A tryptophan, with its broad two-ring side chain, is the most distinctive residue at this site on an acyl carrier protein from *Streptomyces acidiscabies*. Around it, helices and loops present a mix of hydrophobic, polar and charged groups to an 85-residue minibinder.

The target sequence: GPLPGGGRRTGLLRDLAKEAPAREAAVGALPSEELSEEELRALLHEQTVSVIVSEMKLERAQLDPDRSLLKSGLDSVMAIVIRRRLERLLERKLPANLVWHQQTVTAIVNYLVTSARS

The starting binder: NITKEDFFEAHRQTEEKYKKTKSKEVAKVFIKLIKRFMRHYPMSKKDKKELIRIAKEIKKNIKDPKAILKLMKEFKKFMKRFFAQ

The predicted pose of the binder on its target:
Amino acid sequence: GPLPGGGRRTGLLRDLAKEAPAREAAVGALPSEELSEEELRALLHEQTVSVIVSEMKLERAQLDPDRSLLKSGLDSVMAIVIRRRLERLLERKLPANLVWHQQTVTAIVNYLVTSARS
Amino acid sequence: NITKEDFFEAHRQTEEKYKKTKSKEVAKVFIKLIKRFMRHYPMSKKDKKELIRIAKEIKKNIKDPKAILKLMKEFKKFMKRFFAQ
């Protein structure tokens, strides 16, 4: 039989990740499709930290990305507002219980990276 | 802006987490929710005393999950009556 004619499009994905991410994450309007996974993760990490420290009134140094946000002073209204701000910033719906389910900055960012590439 | 819908959702999420974990830390988060509600809305002295009673009962019963869940339902009923007036 003939070789498959393909439906593979591997080269297109690489073309989307060509921009240099030297800019501040707070500038934040970069199309996610143009970023490598590493660049996307760094951007989402900065955006998530920025929202969280702002809402929880923390200094960045006080926020351990692997520590439970409950132990960092999270209350349940903060959890709702953080999710809403992330939805607005990222222009997509997020699970209502995102912050409760993921518990840490690292886990939230992992979720966001995975859902952006699905 | 924090809305009444935000308070009901915060209650739902906190209760859901408490049911799964029975965590004293989550029960303390629920006390914070009650206090935030009380500061956010002007209310009668009678209503303030009821919320303070619920918060105190949570502290007193921190080791009794059935009592905590009952008190969480009492706060939800309070909010429903409060907004229906």

The binder meets the target mainly through two helices. Helix 1 runs from the target's Arg84 past Ile80, Val77 and Ser76 to Trp100, while helix 2 lies along the target's Leu70, Lys71 and Asp75.

All structures here are computed, and each outcome comes from a prediction about the interface, with no affinity measured. Every mutant is made from the current lead, the best binder so far, and compared with it.

## Arg36Glu

What happens when Arg36Glu reverses a charge on helix 2? The mutant ranks far worse than the starting design. Arg36 forms a salt bridge with the target's Asp75 and rests against Val77, whereas glutamate makes no lasting contact. Although the binder's Gln13 picks up a contact with the target's Asn97, facing an aspartate with another acid is probably too costly.

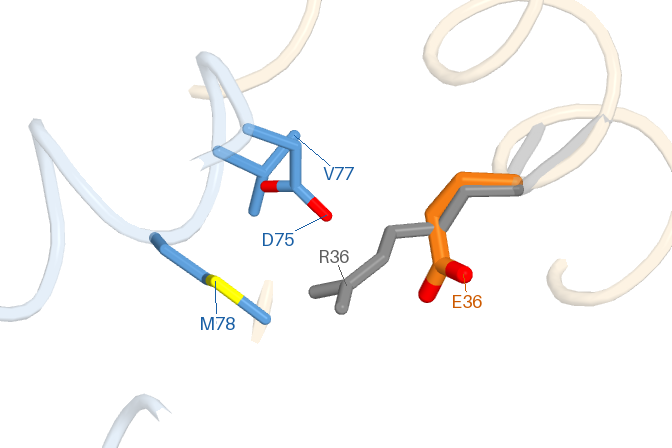
Arg36Glu, with the old side chain in gray, the new one in orange and the target's Asp75, Val77 and Met78 in blue. Only one of the repeated predictions is pictured each time, with dashes for its possible hydrogen bonds; the discussion ignores those that don't recur across predictions.

## Asn1Gln/Arg36Tyr

How does Asn1Gln/Arg36Tyr fare? It ranks worse, so the starting design stays. In the N-terminal loop, Gln1 gains a backbone hydrogen bond to the target's Arg84. Tyr36 still touches the target's Val77 but cannot form the Asp75 salt bridge, and the binder's Ala10 loses its Val77 contact. The missing charge pair is a plausible cause.

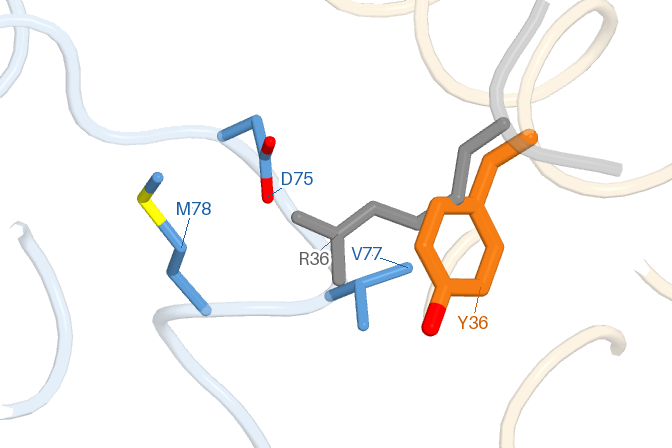
Arg36Tyr beside the target's Asp75, Val77 and Met78.

## Ala10Gly/Glu15Met

What does Ala10Gly/Glu15Met do on helix 1? This pair ranks better and becomes the current lead. Ala10 sits against the target's Ser76 and Val77, while Gly10 instead hydrogen bonds to Ser76 through its backbone. The binder's Lys32 and Arg36 also gain contacts around the target's Gly73, Asp75 and Met78. Losing a methyl group may let the helix settle closer. Position 15 stays off the interface, though it could contribute indirectly.

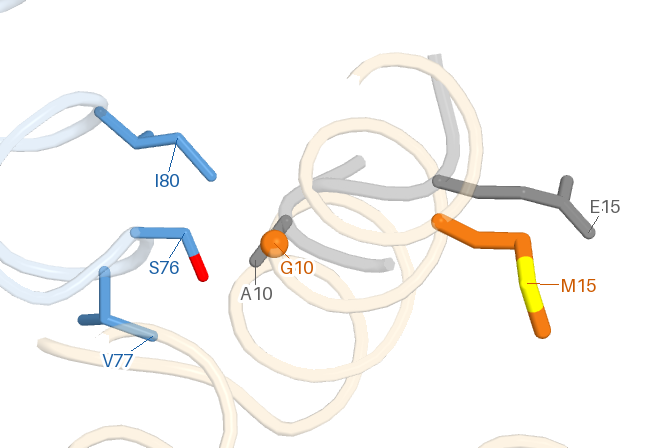
Ala10Gly/Glu15Met with the target's Ser76, Val77 and Ile80.

## Val29Phe/Arg36Gln

And Val29Phe/Arg36Gln, both on helix 2? The result ranks far worse. In the current lead, Val29 nestles among the target's Leu70, Asp75 and Trp100, and Arg36 pairs with Asp75. The mutant cannot be placed reliably on the target. Crowding by the phenyl ring, loss of the salt bridge or both could be responsible.

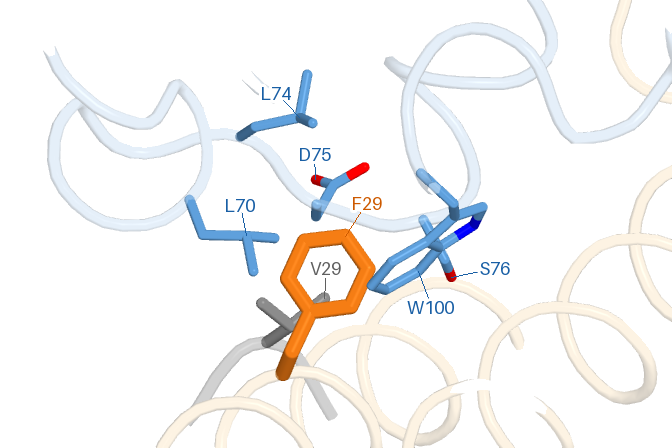
Val29Phe among the target's Leu70, Asp75, Ser76 and Trp100.

## Lys76Glu

Does Lys76Glu, over on the binder's helix 4, make a difference? It ranks better and is carried forward. Neither the lysine nor the glutamate keeps in touch with the target, so the contacts do not explain the gain.

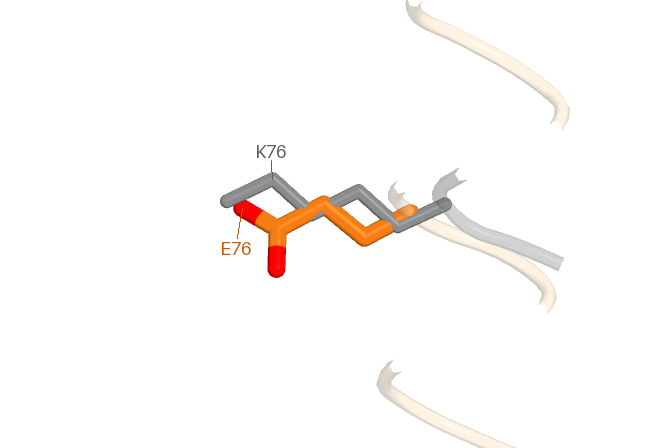
Lys76Glu on the binder, with no target residue near enough to draw.

## Gly10Ala/Lys17Arg

Where does Gly10Ala/Lys17Arg, on helix 1, land? It ranks far worse than the current lead. Alanine touches the target's Ser76 and Val77 again, at the expense of the backbone hydrogen bond. Arg17 lies against the target's Trp100 as lysine does, but the binder's Thr14 and Val26 lose that ring, and its Val29 loses the target's Leu70. The restored methyl may wedge the surfaces apart, although this pair cannot establish that.

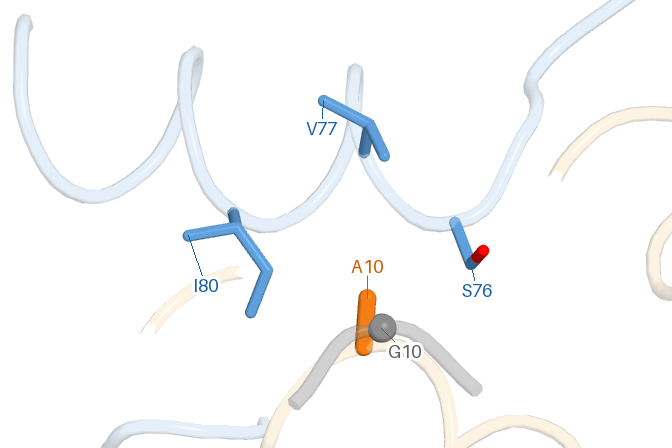
Gly10Ala next to the target's Ser76, Val77 and Ile80.

## Gln13Val/Leu33Phe

What comes of Gln13Val/Leu33Phe, one mutation on each interface helix? The mutant ranks far worse. Gln13 hydrogen bonds to the target's Trp100 and the backbone of Ala96. Valine touches Ile80, Asn97 and Trp100, but its side chain can make neither bond. Phe33 meets the target's Ser76 as well as Val77, while the binder's Gly10 loses its bond to Ser76. New polar contacts with the target's Arg83 and Arg84 apparently fail to compensate.

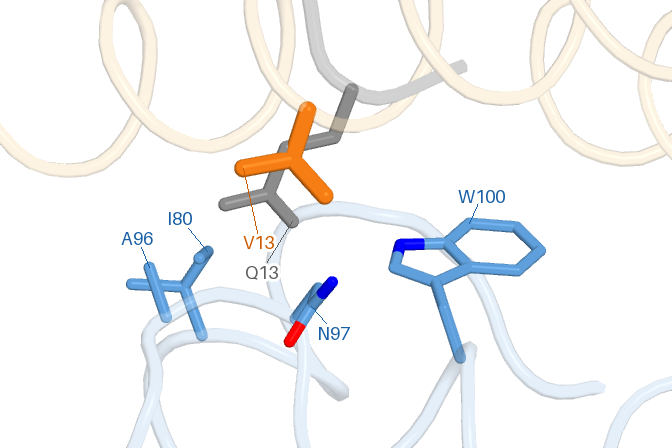
Gln13Val with the target's Ile80, Ala96, Asn97 and Trp100.

## Asp6Val/Arg36Glu

How does the design respond to Asp6Val/Arg36Glu? It ranks far worse, and no dependable arrangement of the complex emerges. Asp6 on helix 1 normally pairs with the target's Arg84, and Arg36 on helix 2 with the target's Asp75. Neither replacement can form those salt bridges, so the binder probably loses two anchors at once.

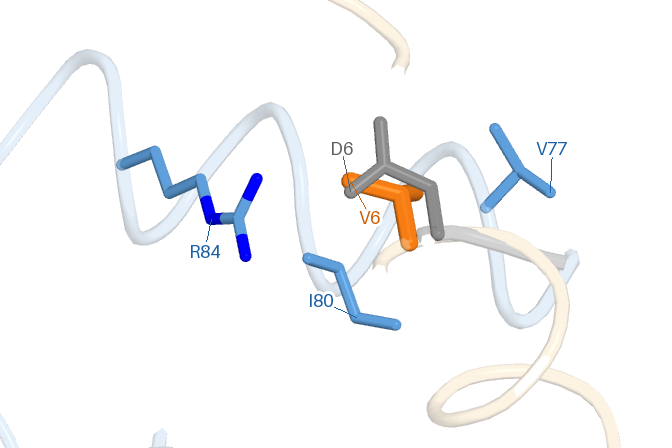
Asp6Val near the target's Val77, Ile80 and Arg84.

## Asp6Lys

What about Asp6Lys alone? This also ranks far worse. The lysine stretches along the target's Ile80, Val81 and Arg84, but it puts a positive charge beside the arginine where there was a salt bridge. The binder's Arg36 also slips off the target's Met78. Complementary charge seems to matter more here than added contact surface.

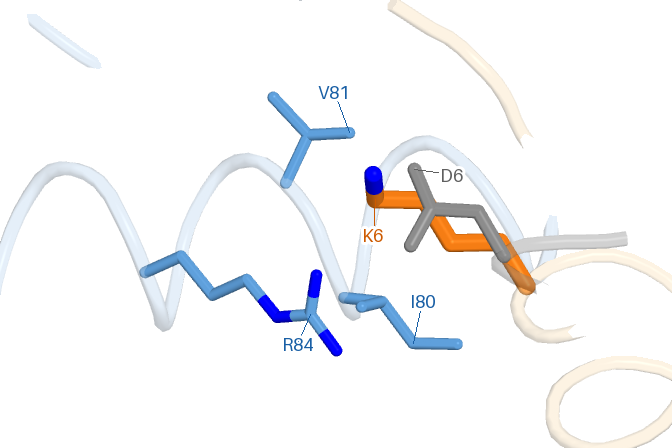
Asp6Lys alongside the target's Ile80, Val81 and Arg84.

## Glu16Gly

What is the effect of Glu16Gly in helix 1? The ranking is essentially unchanged, and the current lead stays. Neither residue makes a persistent contact with the target. Glycine generally loosens a helix, but no clear penalty shows here.

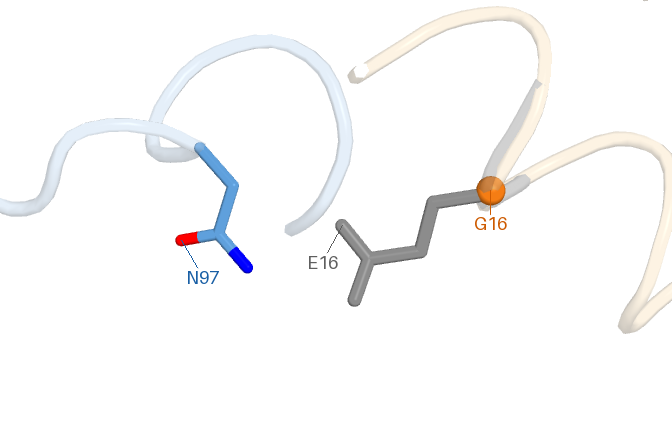
Glu16Gly with the target's Asn97.

## Val26Thr/Arg36Gln

Where does Val26Thr/Arg36Gln, on helix 2, leave the design? It ranks far worse, with its position on the target uncertain. Val26 ordinarily leans on the target's Trp100, and threonine brings a hydroxyl to that nonpolar contact. Glutamine lacks the charge that Arg36 offers the target's Asp75. Either could hurt, and the result fits the earlier losses at position 36.

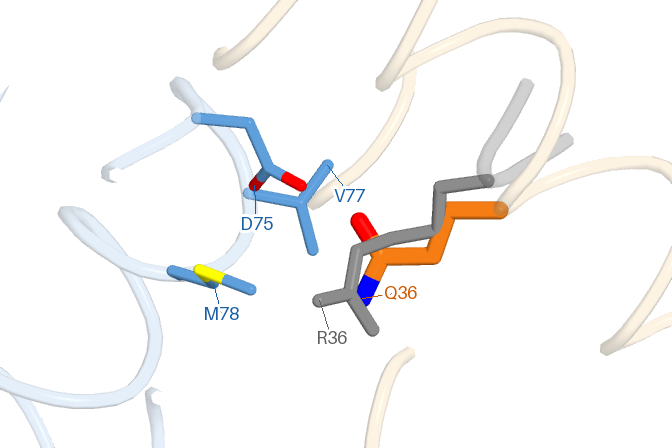
Arg36Gln beside the target's Asp75, Val77 and Met78.

## His11Phe/Lys17Arg

Does His11Phe/Lys17Arg on helix 1 shift the ranking? It comes out about level and is not kept. Position 11 only grazes the target's Ser76 with either ring, and Arg17 preserves the contact with the target's Trp100. Since Lys17Arg is tolerated here, Gly10Ala looks the likelier cause of the drop with Gly10Ala/Lys17Arg.

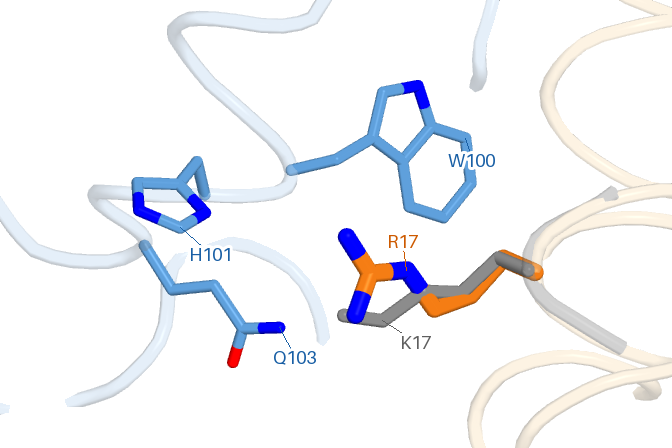
Lys17Arg near the target's Trp100, His101 and Gln103.

## Lys17Phe/Lys32Asn

What happens when Lys17Phe/Lys32Asn replaces a lysine on each interface helix? The mutant ranks better and takes over as the current lead. Phe17 meets the target's Trp100 with an aromatic ring in place of a flexible chain. Asn32 trades lysine's contact with the target's Gly73 for a hydrogen bond to the Leu74 backbone and a contact with Asp75. An amide suits an exposed loop backbone and a ring suits tryptophan, so either or both may help.

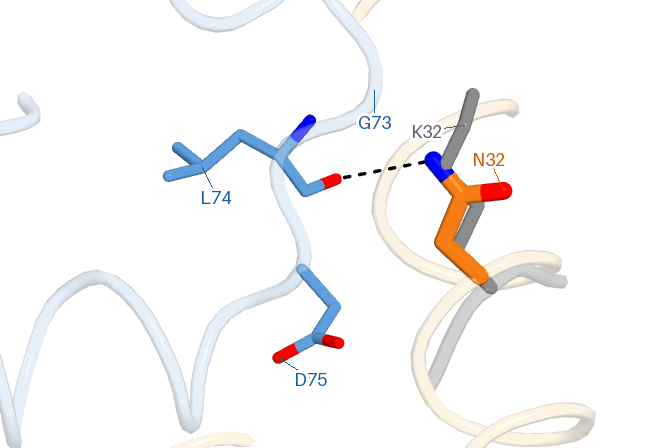
Lys32Asn by the target's Gly73, Leu74 and Asp75.

## Phe7Lys/Leu33Lys

How does Phe7Lys/Leu33Lys compare? It ranks far worse, and the prediction settles on no trustworthy placement. Phe7 on helix 1 and Leu33 on helix 2 both press against the target's Val77. Two charged side chains are probably poor partners for that valine, and they may also disturb the binder's own fold.

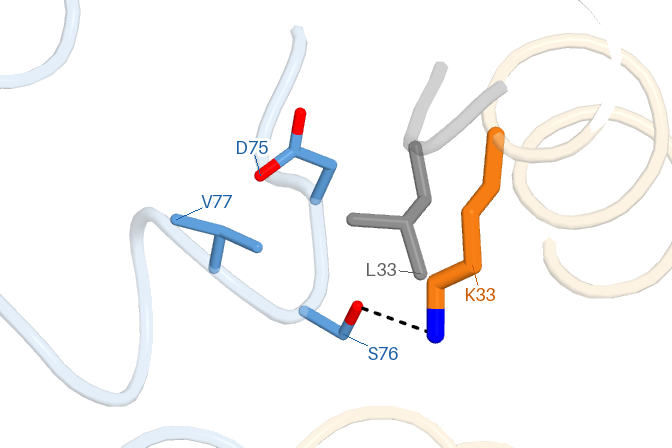
Leu33Lys with the target's Asp75, Ser76 and Val77.

## Val29Arg

What does Val29Arg do on helix 2? On its own, it ranks far worse. Arginine hydrogen bonds to the backbone of the target's Leu70 and lies along Gly73 and Leu74, giving up valine's contacts with Asp75 and Trp100. The binder's Gln13 also loses its hold on Trp100, hydrogen bond included. The long side chain appears to disrupt the fit around the tryptophan.

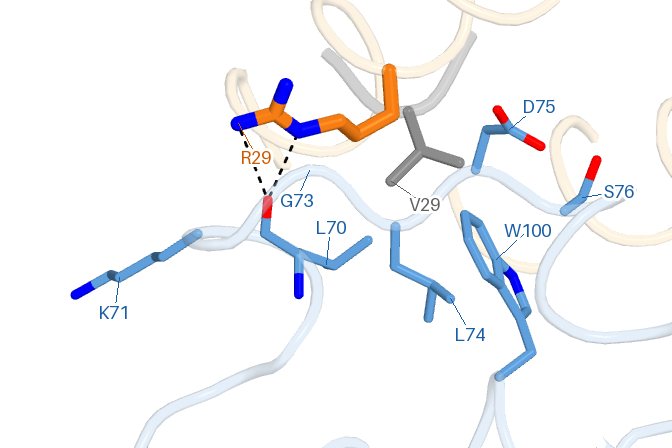
Val29Arg amid the target's Leu70, Gly73, Leu74, Asp75 and Trp100.

## Thr14Gln/Phe17Met

And Thr14Gln/Phe17Met, a turn apart on helix 1? The two designs rank about the same, so the current lead remains. Like threonine, Gln14 hydrogen bonds to the target's Ser76 and touches Trp100, while Met17 takes phenylalanine's place against the ring. The new side chains seem to do much the same jobs as the old.

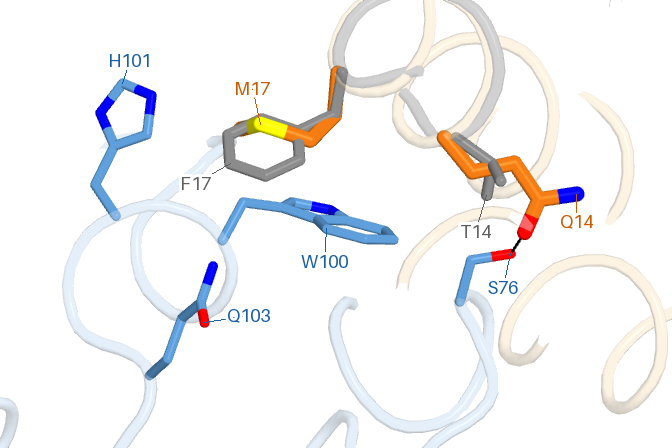
Thr14Gln/Phe17Met with the target's Ser76, Trp100, His101 and Gln103.

## Glu25Tyr/Leu33Arg

What follows from Glu25Tyr/Leu33Arg on helix 2? This combination ranks far worse. Tyr25 keeps glutamate's contact with the target's Lys71, whereas Arg33 leaves the target's Val77 for a hydrogen bond to Ser76. Lost hydrophobic cover is a reasonable explanation, though the tyrosine may share the blame.

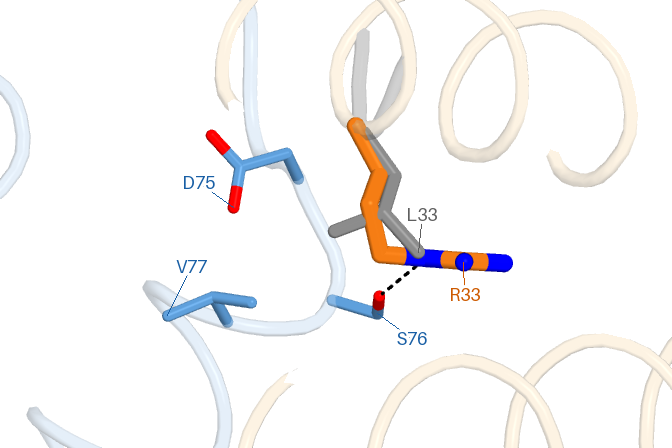
Leu33Arg near the target's Asp75, Ser76 and Val77.

## Leu33Ile/Arg36Trp

How does helix 2 take Leu33Ile/Arg36Trp? The mutant ranks far worse and has no convincing modelled position. In the current lead, Arg36 forms salt bridges with both Glu55 and Asp75 of the target, which tryptophan cannot do. Isoleucine stays hydrophobic but branches differently from leucine, which might alter the fit against the target's Val77.

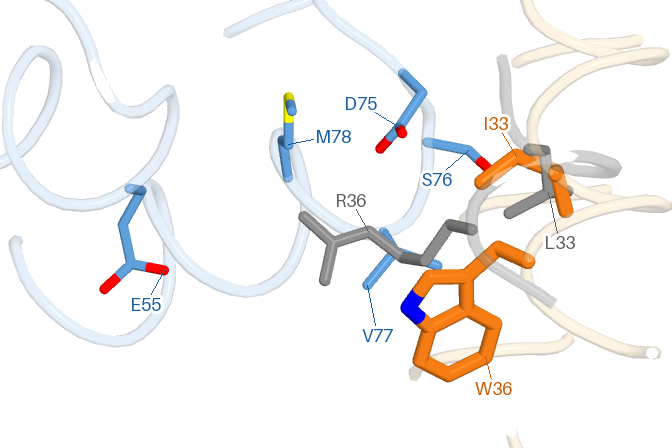
Leu33Ile/Arg36Trp with the target's Glu55, Asp75, Ser76, Val77 and Met78.

## What this target wants

The best design overall is the Lys17Phe/Lys32Asn mutant, which in full carries Ala10Gly/Glu15Met/Lys17Phe/Lys32Asn/Lys76Glu. It ranks far better than the start, and its interface is predicted with confidence.

Its sequence: NITKEDFFEGHRQTMEFYKKTKSKEVAKVFINLIKRFMRHYPMSKKDKKELIRIAKEIKKNIKDPKAILKLMKEFEKFMKRFFAQ

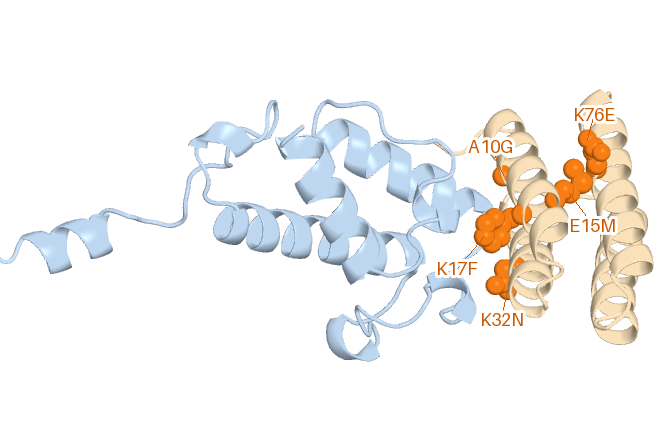
The whole final complex, with the target in pale blue, the binder in pale orange and side chains that differ from the start as orange spheres.

The predictions favor two charged anchors on the binder: aspartate at position 6 for the target's Arg84, and arginine at 36 for its Asp75 and Glu55. Every mutant that replaces either ranks worse, most by a wide margin. Between them, the hydrophobic Phe7 and Leu33 of the binder cover the target's Val77.

Around the target's Trp100, the favored binder has a hydrogen-bonding Gln13 and compact valines at 26 and 29. Position 17 allows more variety, with phenylalanine in the best design and methionine in a comparable one. The target's Ser76 appears best served by glycine at binder position 10 and a hydrogen-bonding threonine or glutamine at 14. The binder's Asn32 suits the target's Leu74 backbone, although neither it nor Gly10 is tested alone.

The changes to avoid, by these predictions, are like charges facing the target's Asp75 or Arg84, charged replacements for the hydrophobic residues around its Val77, and bulky side chains at binder position 29.